Nanobody replacements against a phosphotyrosine protein phosphatase I domain-containing protein

The target, a phosphotyrosine protein phosphatase I domain-containing protein from Candidatus Lokiarchaeota: MSIKNVLFICYANTCRSPAAEYIAKGLKQTKYKERLKNINFDSAGWHDAFDHAQPETQHYIEKKGVRFSDFRPKIISRELIEKQDLIIGMERYHLIKLKRRFRELKPHLEGKLFTLKEFNGDMESPNIPDPYKTGSENYRKILQIIEENVEILVKKIIEKNGTK

The starting nanobody, numbered sequentially along the chain: QVQLQESGGGLVQAGGSLRLSCAASGSTSGIRIMGWYRQAPGKEREQVAGITSGRFTNYADSVKGRFTISRDNDTVYLQMNSLKPEDTAVYYCAALGYAGDRSGSSETYWGQGTQVTVSS

Predicted structure:
Amino acid sequence: MSIKNVLFICYANTCRSPAAEYIAKGLKQTKYKERLKNINFDSAGWHDAFDHAQPETQHYIEKKGVRFSDFRPKIISRELIEKQDLIIGMERYHLIKLKRRFRELKPHLEGKLFTLKEFNGDMESPNIPDPYKTGSENYRKILQIIEENVEILVKKIIEKNGTK
Amino acid sequence: QVQLQESGGGLVQAGGSLRLSCAASGSTSGIRIMGWYRQAPGKEREQVAGITSGRFTNYADSVKGRFTISRDNDTVYLQMNSLKPEDTAVYYCAALGYAGDRSGSSETYWGQGTQVTVSS
Repeated sequence: MSIKNVLFICYANTCRSPAAEYIAKGLKQTKYKERLKNINFDSAGWHDAFDHAQPETQHYIEKKGVRFSDFRPKIISRELIEKQDLIIGMERYHLIKLKRRFRELKPHLEGKLFTLKEFNGDMESPNIPDPYKTGSENYRKILQIIEENVEILVKKIIEKNGTK
Repeated sequence: QVQLQESGGGLVQAGGSLRLSCAASGSTSGIRIMGWYRQAPGKEREQVAGITSGRFTNYADSVKGRFTISRDNDTVYLQMNSLKPEDTAVYYCAALGYAGDRSGSSETYWGQGTQVTVSS
């Protein structure tokens, strides 16, 4: 089985899931260019709170040399979900809500839903908390956790696709 | 409410093999990840391998290519080949589970540990 389309989700698509998407895209453009060239990363949420990513997220991503200017928050849709091979929530409840909203897709979604930490096999802490309005130091720490876990995730995808 | 029962540890010569088993019992329907940690004397506990929902595996770099995790229902196995003295540790089975389909609350369950000793 081959994983080509990966969707990161969180509540509003302004803090955590845009960070995950663009960290993955940065790795695709640099360190893992050849091994990720056919892998697509995207993100979405289901609450239309803002029309832009939070400044802290934008700053973190741009500081790594990754272009962020074309990012726009978007809402999870049936069409988007149906395209995905893997759907990664930041917290468990992101996935619970997805399964409830798209019950008719349940067979299609089977085996595709994980939190980022669950996918990486973290048996002690499956959730990445919302950094919104938690202060700049904590915000940065959460984004660092996301960055570390996204690199683990992309390595696992590379490995899985290579063992066909 | 989940109990993990380990078996398969022991003493083996370097280059040898062991197979660890861990059976989960109790309220097992909420288990999402099963796997193995190890702790050598004077060192911190480290994750050795994990398997999520029977599809995705992860391994510590130090064991990759030598150890294989697999899962059959509520039993997880760790096949350990080409064992080295530095693999000597207490190996703990672990599982992450949720109370129900609508619960965001998770709990980590631990086995009692099984000693693996690799002699040179």

Every structure and binding effect described here is a computer prediction, not a measurement.

1. How does a mutant with T52N and N58T, both in CDR2, compare with the starting nanobody? Result: It is predicted to bind better and becomes the running best. Where Thr52 only grazes the target, Asn52 lies against the target's Phe114 and hydrogen bonds to its Phe119 backbone. Thr58 turns simple packing against the target's Lys156 into hydrogen bonds with that lysine and the Asn120 backbone. Small polar side chains seem to suit these exposed backbone groups, though neither replacement can be credited alone.

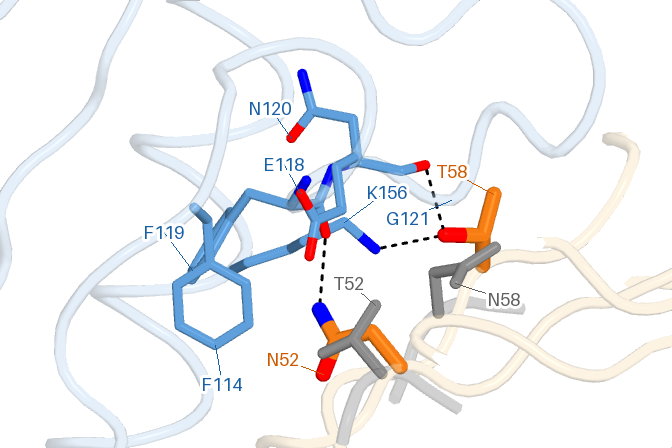
T52N and N58T beside the target's Phe114, Phe119, Asn120 and Lys156, with old side chains in gray, new ones in orange and target residues in blue. Here and below, any dashes link polar atoms that lie close in one sampled model; the text follows the consensus of the predictions, so the two can differ.

2. What does F56L do in CDR2? Result: It is predicted to impair binding. Phe56 rests against the target's Ile3, Phe119, Lys156 and Lys160, whereas leucine keeps only Phe119 and Lys160. The broad ring probably covers this patch of nonpolar side chains and lysine stems more fully.

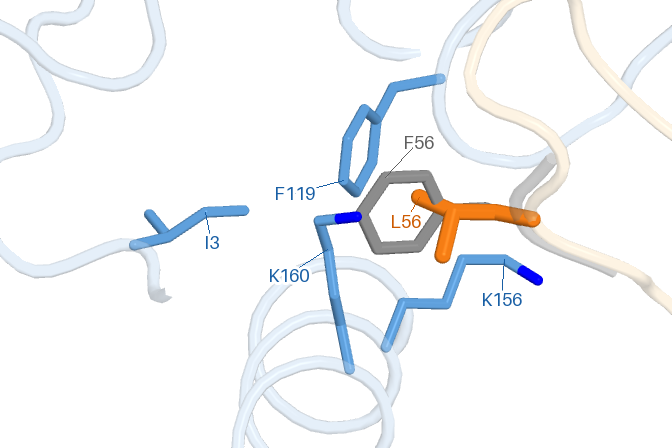
F56L with the target's Ile3, Phe119, Lys156 and Lys160.

3. How does the CDR3 mutant with L96Y and Y98F fare? Result: It is a far poorer predicted binder. Leu96 touches the target's Met123 and Pro126, but Tyr96 keeps only Met123, and the binder's Gln47 loses its packing on that methionine. Phe98 lies against the target's Arg92 just as Tyr98 does. These modest changes do not fully explain so large a drop or show which replacement causes it.

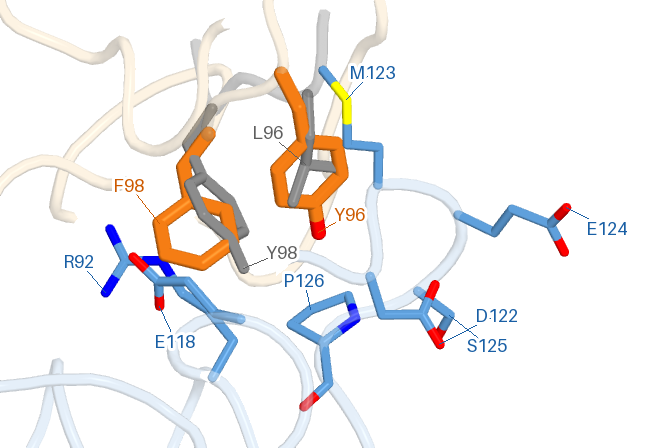
L96Y and Y98F with the target's Arg92, Glu118, Met123 and Pro126.

4. What follows from R32N and M34Y in CDR1? Result: The mutant is predicted to bind much worse. Asn32 keeps the hydrogen bond to the target's Leu113 backbone, but has only a neutral hydrogen bond to its Glu118, where Arg32 forms a salt bridge. Position 34 hardly reaches the target's Met123 as either residue. The lost charge pair is a plausible cause, although the bulky Tyr34 may contribute.

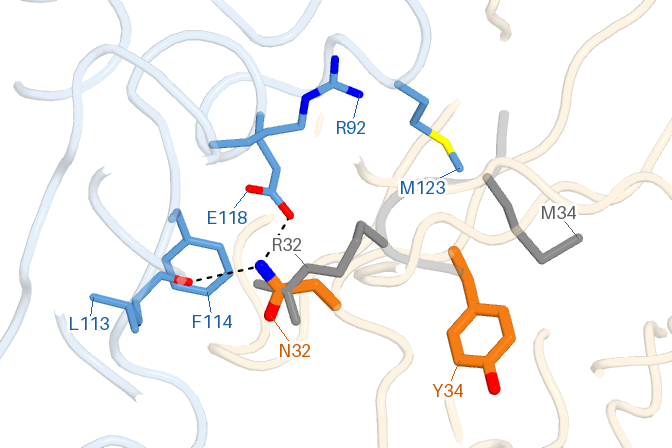
R32N and M34Y with the target's Arg92, Leu113, Phe114, Glu118 and Met123.

5. How does T58I affect the running best? Result: Predicted binding is worse. Isoleucine is branched like threonine and still sits against the target's Asn120 and Lys156, but without a hydroxyl it hydrogen bonds to neither. This suggests that the site needs a polar partner as well as a good fit.

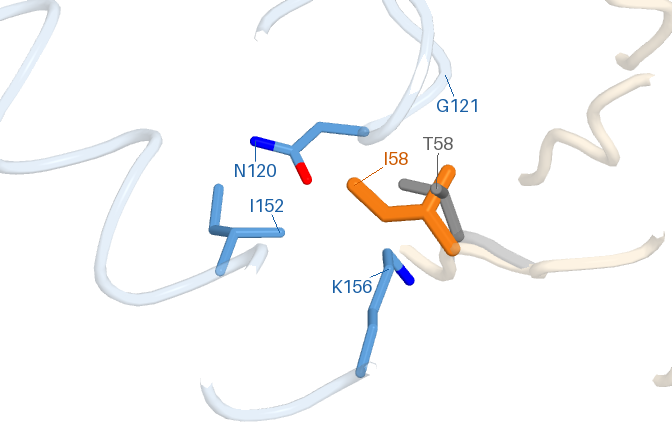
T58I with the target's Asn120, Gly121, Ile152 and Lys156.

6. What about the same replacement one position earlier, T57I? Result: Predicted binding is essentially unchanged, and the running best stays. The binder's residue 57 hydrogen bonds to the target's Lys156 through its backbone, which isoleucine can do as well as threonine.

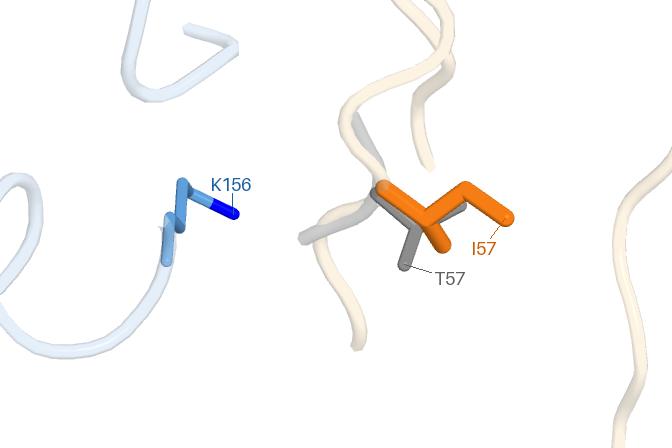
T57I with the target's Lys156.

7. How do T57S and T58Q fare together? Result: They are predicted to impair binding. Ser57 retains the backbone bond to the target's Lys156. Gln58 also bonds to that lysine and touches the target's Gly121, but gives up the hydrogen bond to the Asn120 backbone. Since position 57 tolerates isoleucine, the longer glutamine is the likelier cause, though it is not tested alone.

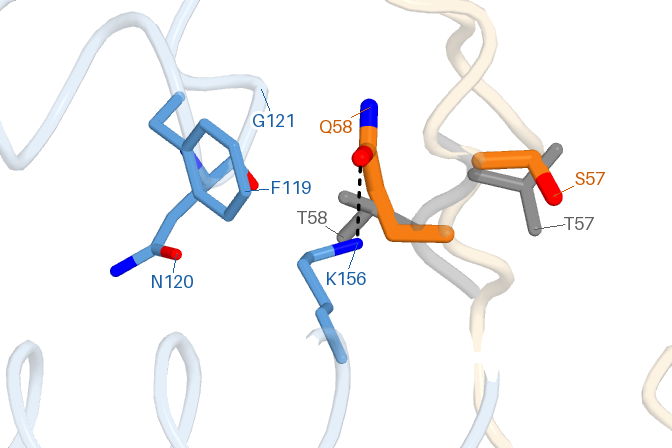
T57S and T58Q with the target's Asn120, Gly121 and Lys156.

8. What is the effect of N52R in CDR2? Result: This mutant is predicted to bind far worse. Arg52 keeps asparagine's contacts with the target's Phe114 and Phe119 backbone, and adds packing on Phe119. However, the binder's Arg32 loses its bond to the target's Leu113 backbone and its packing on Glu118. A long, positive side chain here may crowd or repel Arg32.

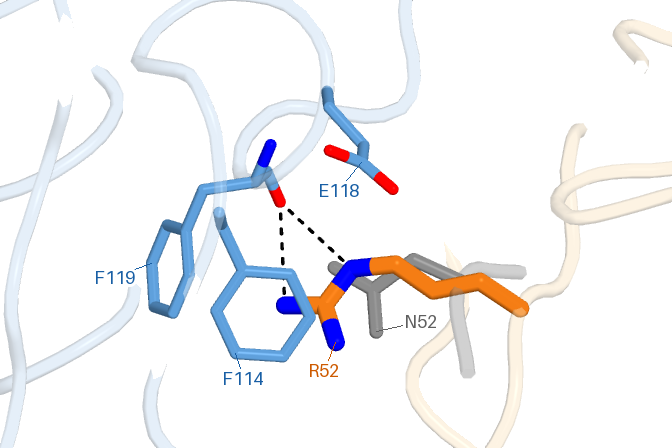
N52R with the target's Phe114, Glu118 and Phe119.

9. And with arginine next door, as S53R? Result: The mutant is predicted to bind about as well as the running best and is not kept. Ser53 merely brushes the target's Phe114, while Arg53 reaches its Glu110 to form a salt bridge. An exposed charge pair may gain little over the same groups surrounded by water.

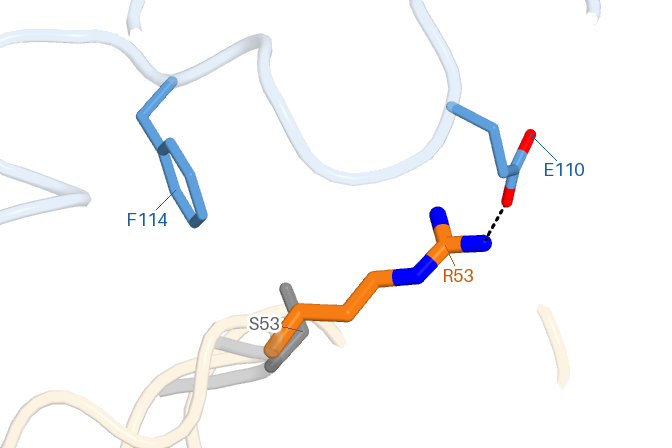
S53R with the target's Glu110 and Phe114.

10. What does R102Y do in CDR3? Result: It is predicted to improve binding, and this mutant becomes the running best. Arg102 scarcely meets the target's Ile96, whereas Tyr102 lies against Ile96, Lys99 and Arg100 on a target helix. The binder's Asp101 also gains backbone hydrogen bonds to the target's Arg92 and Lys99. A neutral ring likely suits this basic surface because it covers the nonpolar parts of the side chains without being repelled.

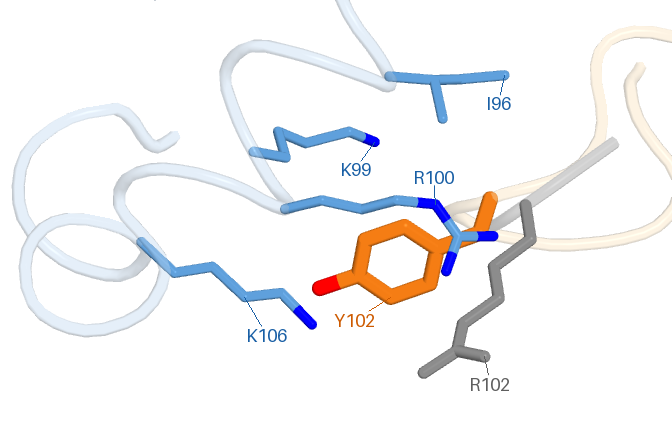
R102Y with the target's Ile96, Lys99, Arg100 and Lys106.

11. How does the neighboring replacement D101P fare? Result: It makes no clear difference to predicted binding and is left behind. Proline gives up aspartate's salt bridge with the target's Lys106 but preserves the backbone hydrogen bonds to its Arg92 and Lys99. The backbone appears to matter more here than the charge.

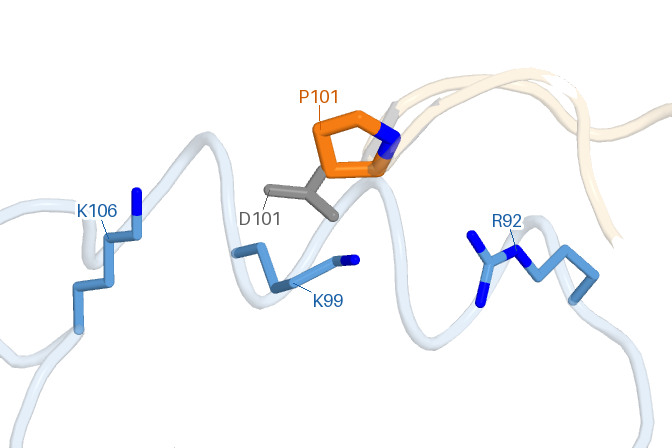
D101P with the target's Arg92, Lys99 and Lys106.

12. What happens when L96Y is paired with D101E? Result: The mutant is a comparable predicted binder, so the running best stands. Glu101 repeats the contacts of Asp101. This time Tyr96 keeps leucine's contacts with the target's Met123 and Pro126 and adds Glu124, while the binder's Tyr98 gains a hydrogen bond to the target's Glu118. Tyrosine can thus be accommodated at 96, which casts suspicion on Y98F in mutant 3, although the backgrounds differ.

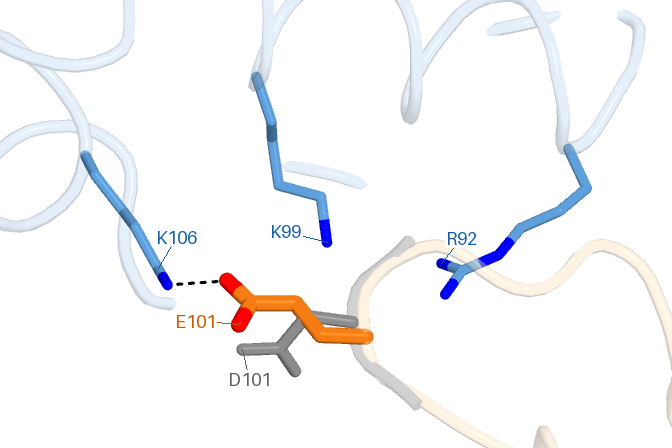
D101E with the target's Arg92, Lys99 and Lys106.

13. What does D101E do alone? Result: Predicted binding stays about level, and aspartate is retained. The longer acid makes the same salt bridge with the target's Lys106 and the same backbone bonds to its Arg92 and Lys99. This implies that L96Y is also roughly neutral in the previous mutant.

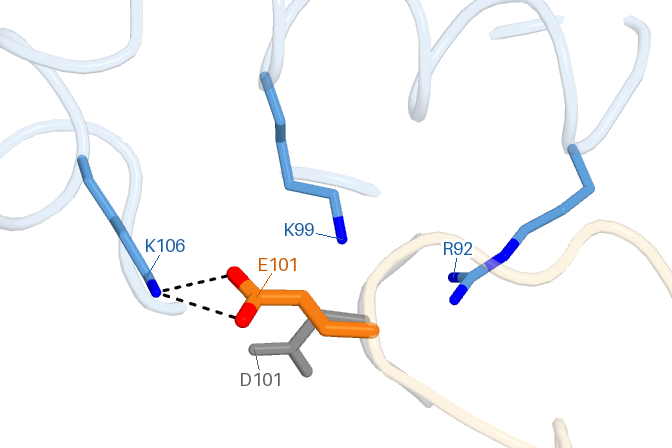
D101E with the target's Arg92, Lys99 and Lys106.

14. How does a mutant with R32Y in CDR1 and G54N in CDR2 compare? Result: It is predicted to bind much worse. Tyr32 hydrogen bonds to the target's Arg92 and Glu118, but lacks arginine's salt bridge to Glu118 and its bond to the Leu113 backbone. Asn54 bonds to the target's Gly111 backbone, where glycine makes almost no contact. The nanobody also shifts on the target, and its Ile33 leaves the target's Gly121. Either replacement could be responsible.

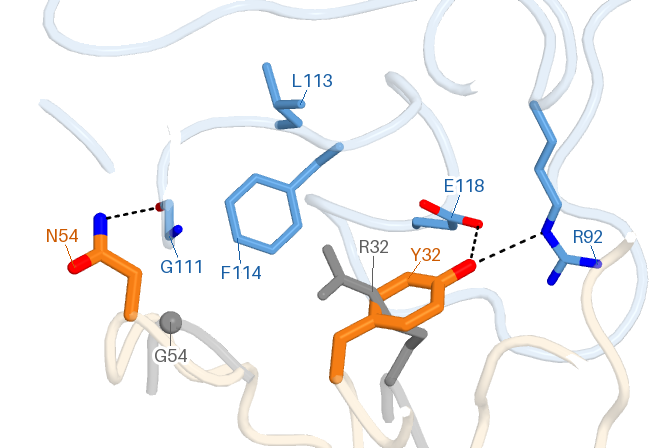
R32Y and G54N with the target's Arg92, Gly111, Leu113 and Glu118.

15. What comes of M34L in CDR1? Result: The mutant is predicted to bind much like the running best, which remains in place. Both side chains only skim the target's Met123, so this conservative replacement has little to alter at the interface.

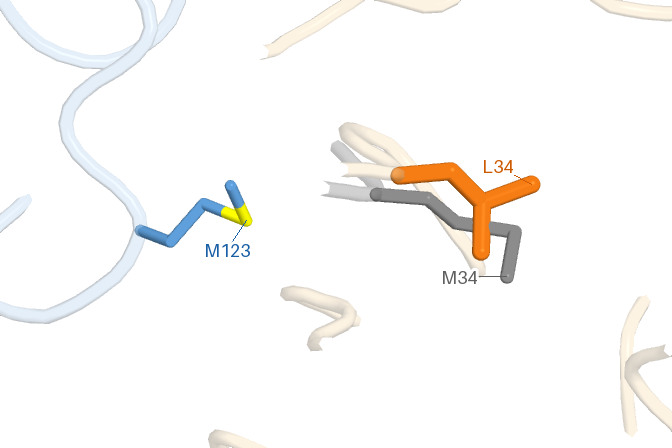
M34L with the target's Met123.

16. What does R32Y do by itself? Result: It is predicted to impair binding severely. Tyr32 makes little contact, and arginine's bonds to the target's Glu118 and Leu113 backbone disappear. The binder's Gly100, Asp101 and Ser103 also lose their backbone hydrogen bonds to the target's Arg92. Arg32 therefore seems to anchor the interface and help position CDR3, despite lying near the like charge of Arg92.

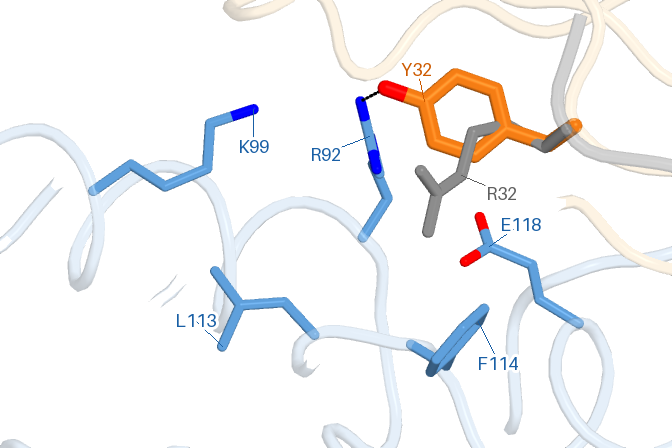
R32Y with the target's Arg92, Leu113, Phe114 and Glu118.

17. How do Y98H and S103D fare in CDR3? Result: Together they give a poorer predicted binder. His98 keeps tyrosine's packing on the target's Arg92 and adds a hydrogen bond to it. Asp103, despite its complementary charge, hardly touches that arginine and loses the backbone bond that Ser103 makes to it. The loop's fit may count for more than charge matching, but the two replacements are not separated.

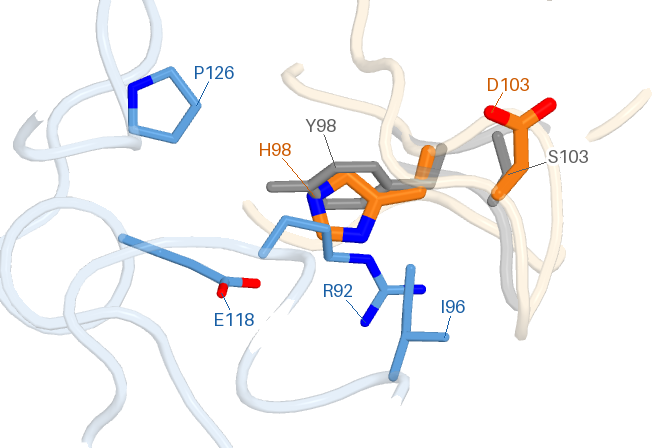
Y98H and S103D with the target's Arg92, Ile96, Glu118 and Pro126.

18. What is the effect of G104A in CDR3? Result: Predicted binding is about the same, and glycine stays. Alanine's methyl group settles against the target's Arg92 and Tyr93, which glycine only approaches. The added contact is apparently too small to matter.

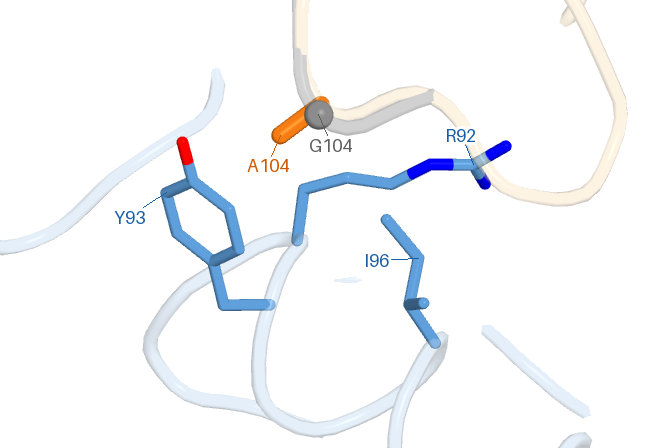
G104A with the target's Arg92, Tyr93 and Ile96.

The best design overall is mutant 10, which carries T52N, N58T and R102Y. Its modelled interface is a confident one, and it is predicted to bind far better than the starting nanobody.

Its sequence: QVQLQESGGGLVQAGGSLRLSCAASGSTSGIRIMGWYRQAPGKEREQVAGINSGRFTTYADSVKGRFTISRDNDTVYLQMNSLKPEDTAVYYCAALGYAGDYSGSSETYWGQGTQVTVSS

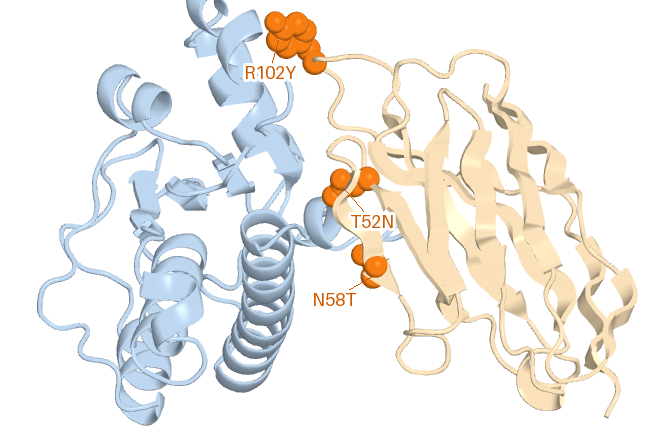
The whole final complex, with the target in pale blue, the binder in pale orange and the side chains that differ from the start as orange spheres.

For this target, the predictions favor arginine at binder position 32, pairing with the target's Glu118 and bonding to its Leu113 backbone. In CDR2 they favor small polar residues, Asn52 and Thr58, facing the backbone of the target's Phe119 and Asn120, with an aromatic Phe56 over its Ile3, Phe119 and nearby lysines. In CDR3 they favor a neutral ring, Tyr102, on the target's Ile96, Lys99 and Arg100, along with Tyr98 and a loop backbone that holds the target's Arg92. The binder's Ile33, Tyr37, Arg45, Gln47 and Trp110 meet the target loop around Met123 and Glu124, but are never varied.

Binder positions 34, 53, 57, 96, 101 and 104 can tolerate some change without a predicted gain. The predictions argue against replacing Arg32, placing arginine at 52, shrinking Phe56, or making residue 58 nonpolar or long. Both mutants that replace Tyr98 are also poorer predicted binders, though each carries a second replacement.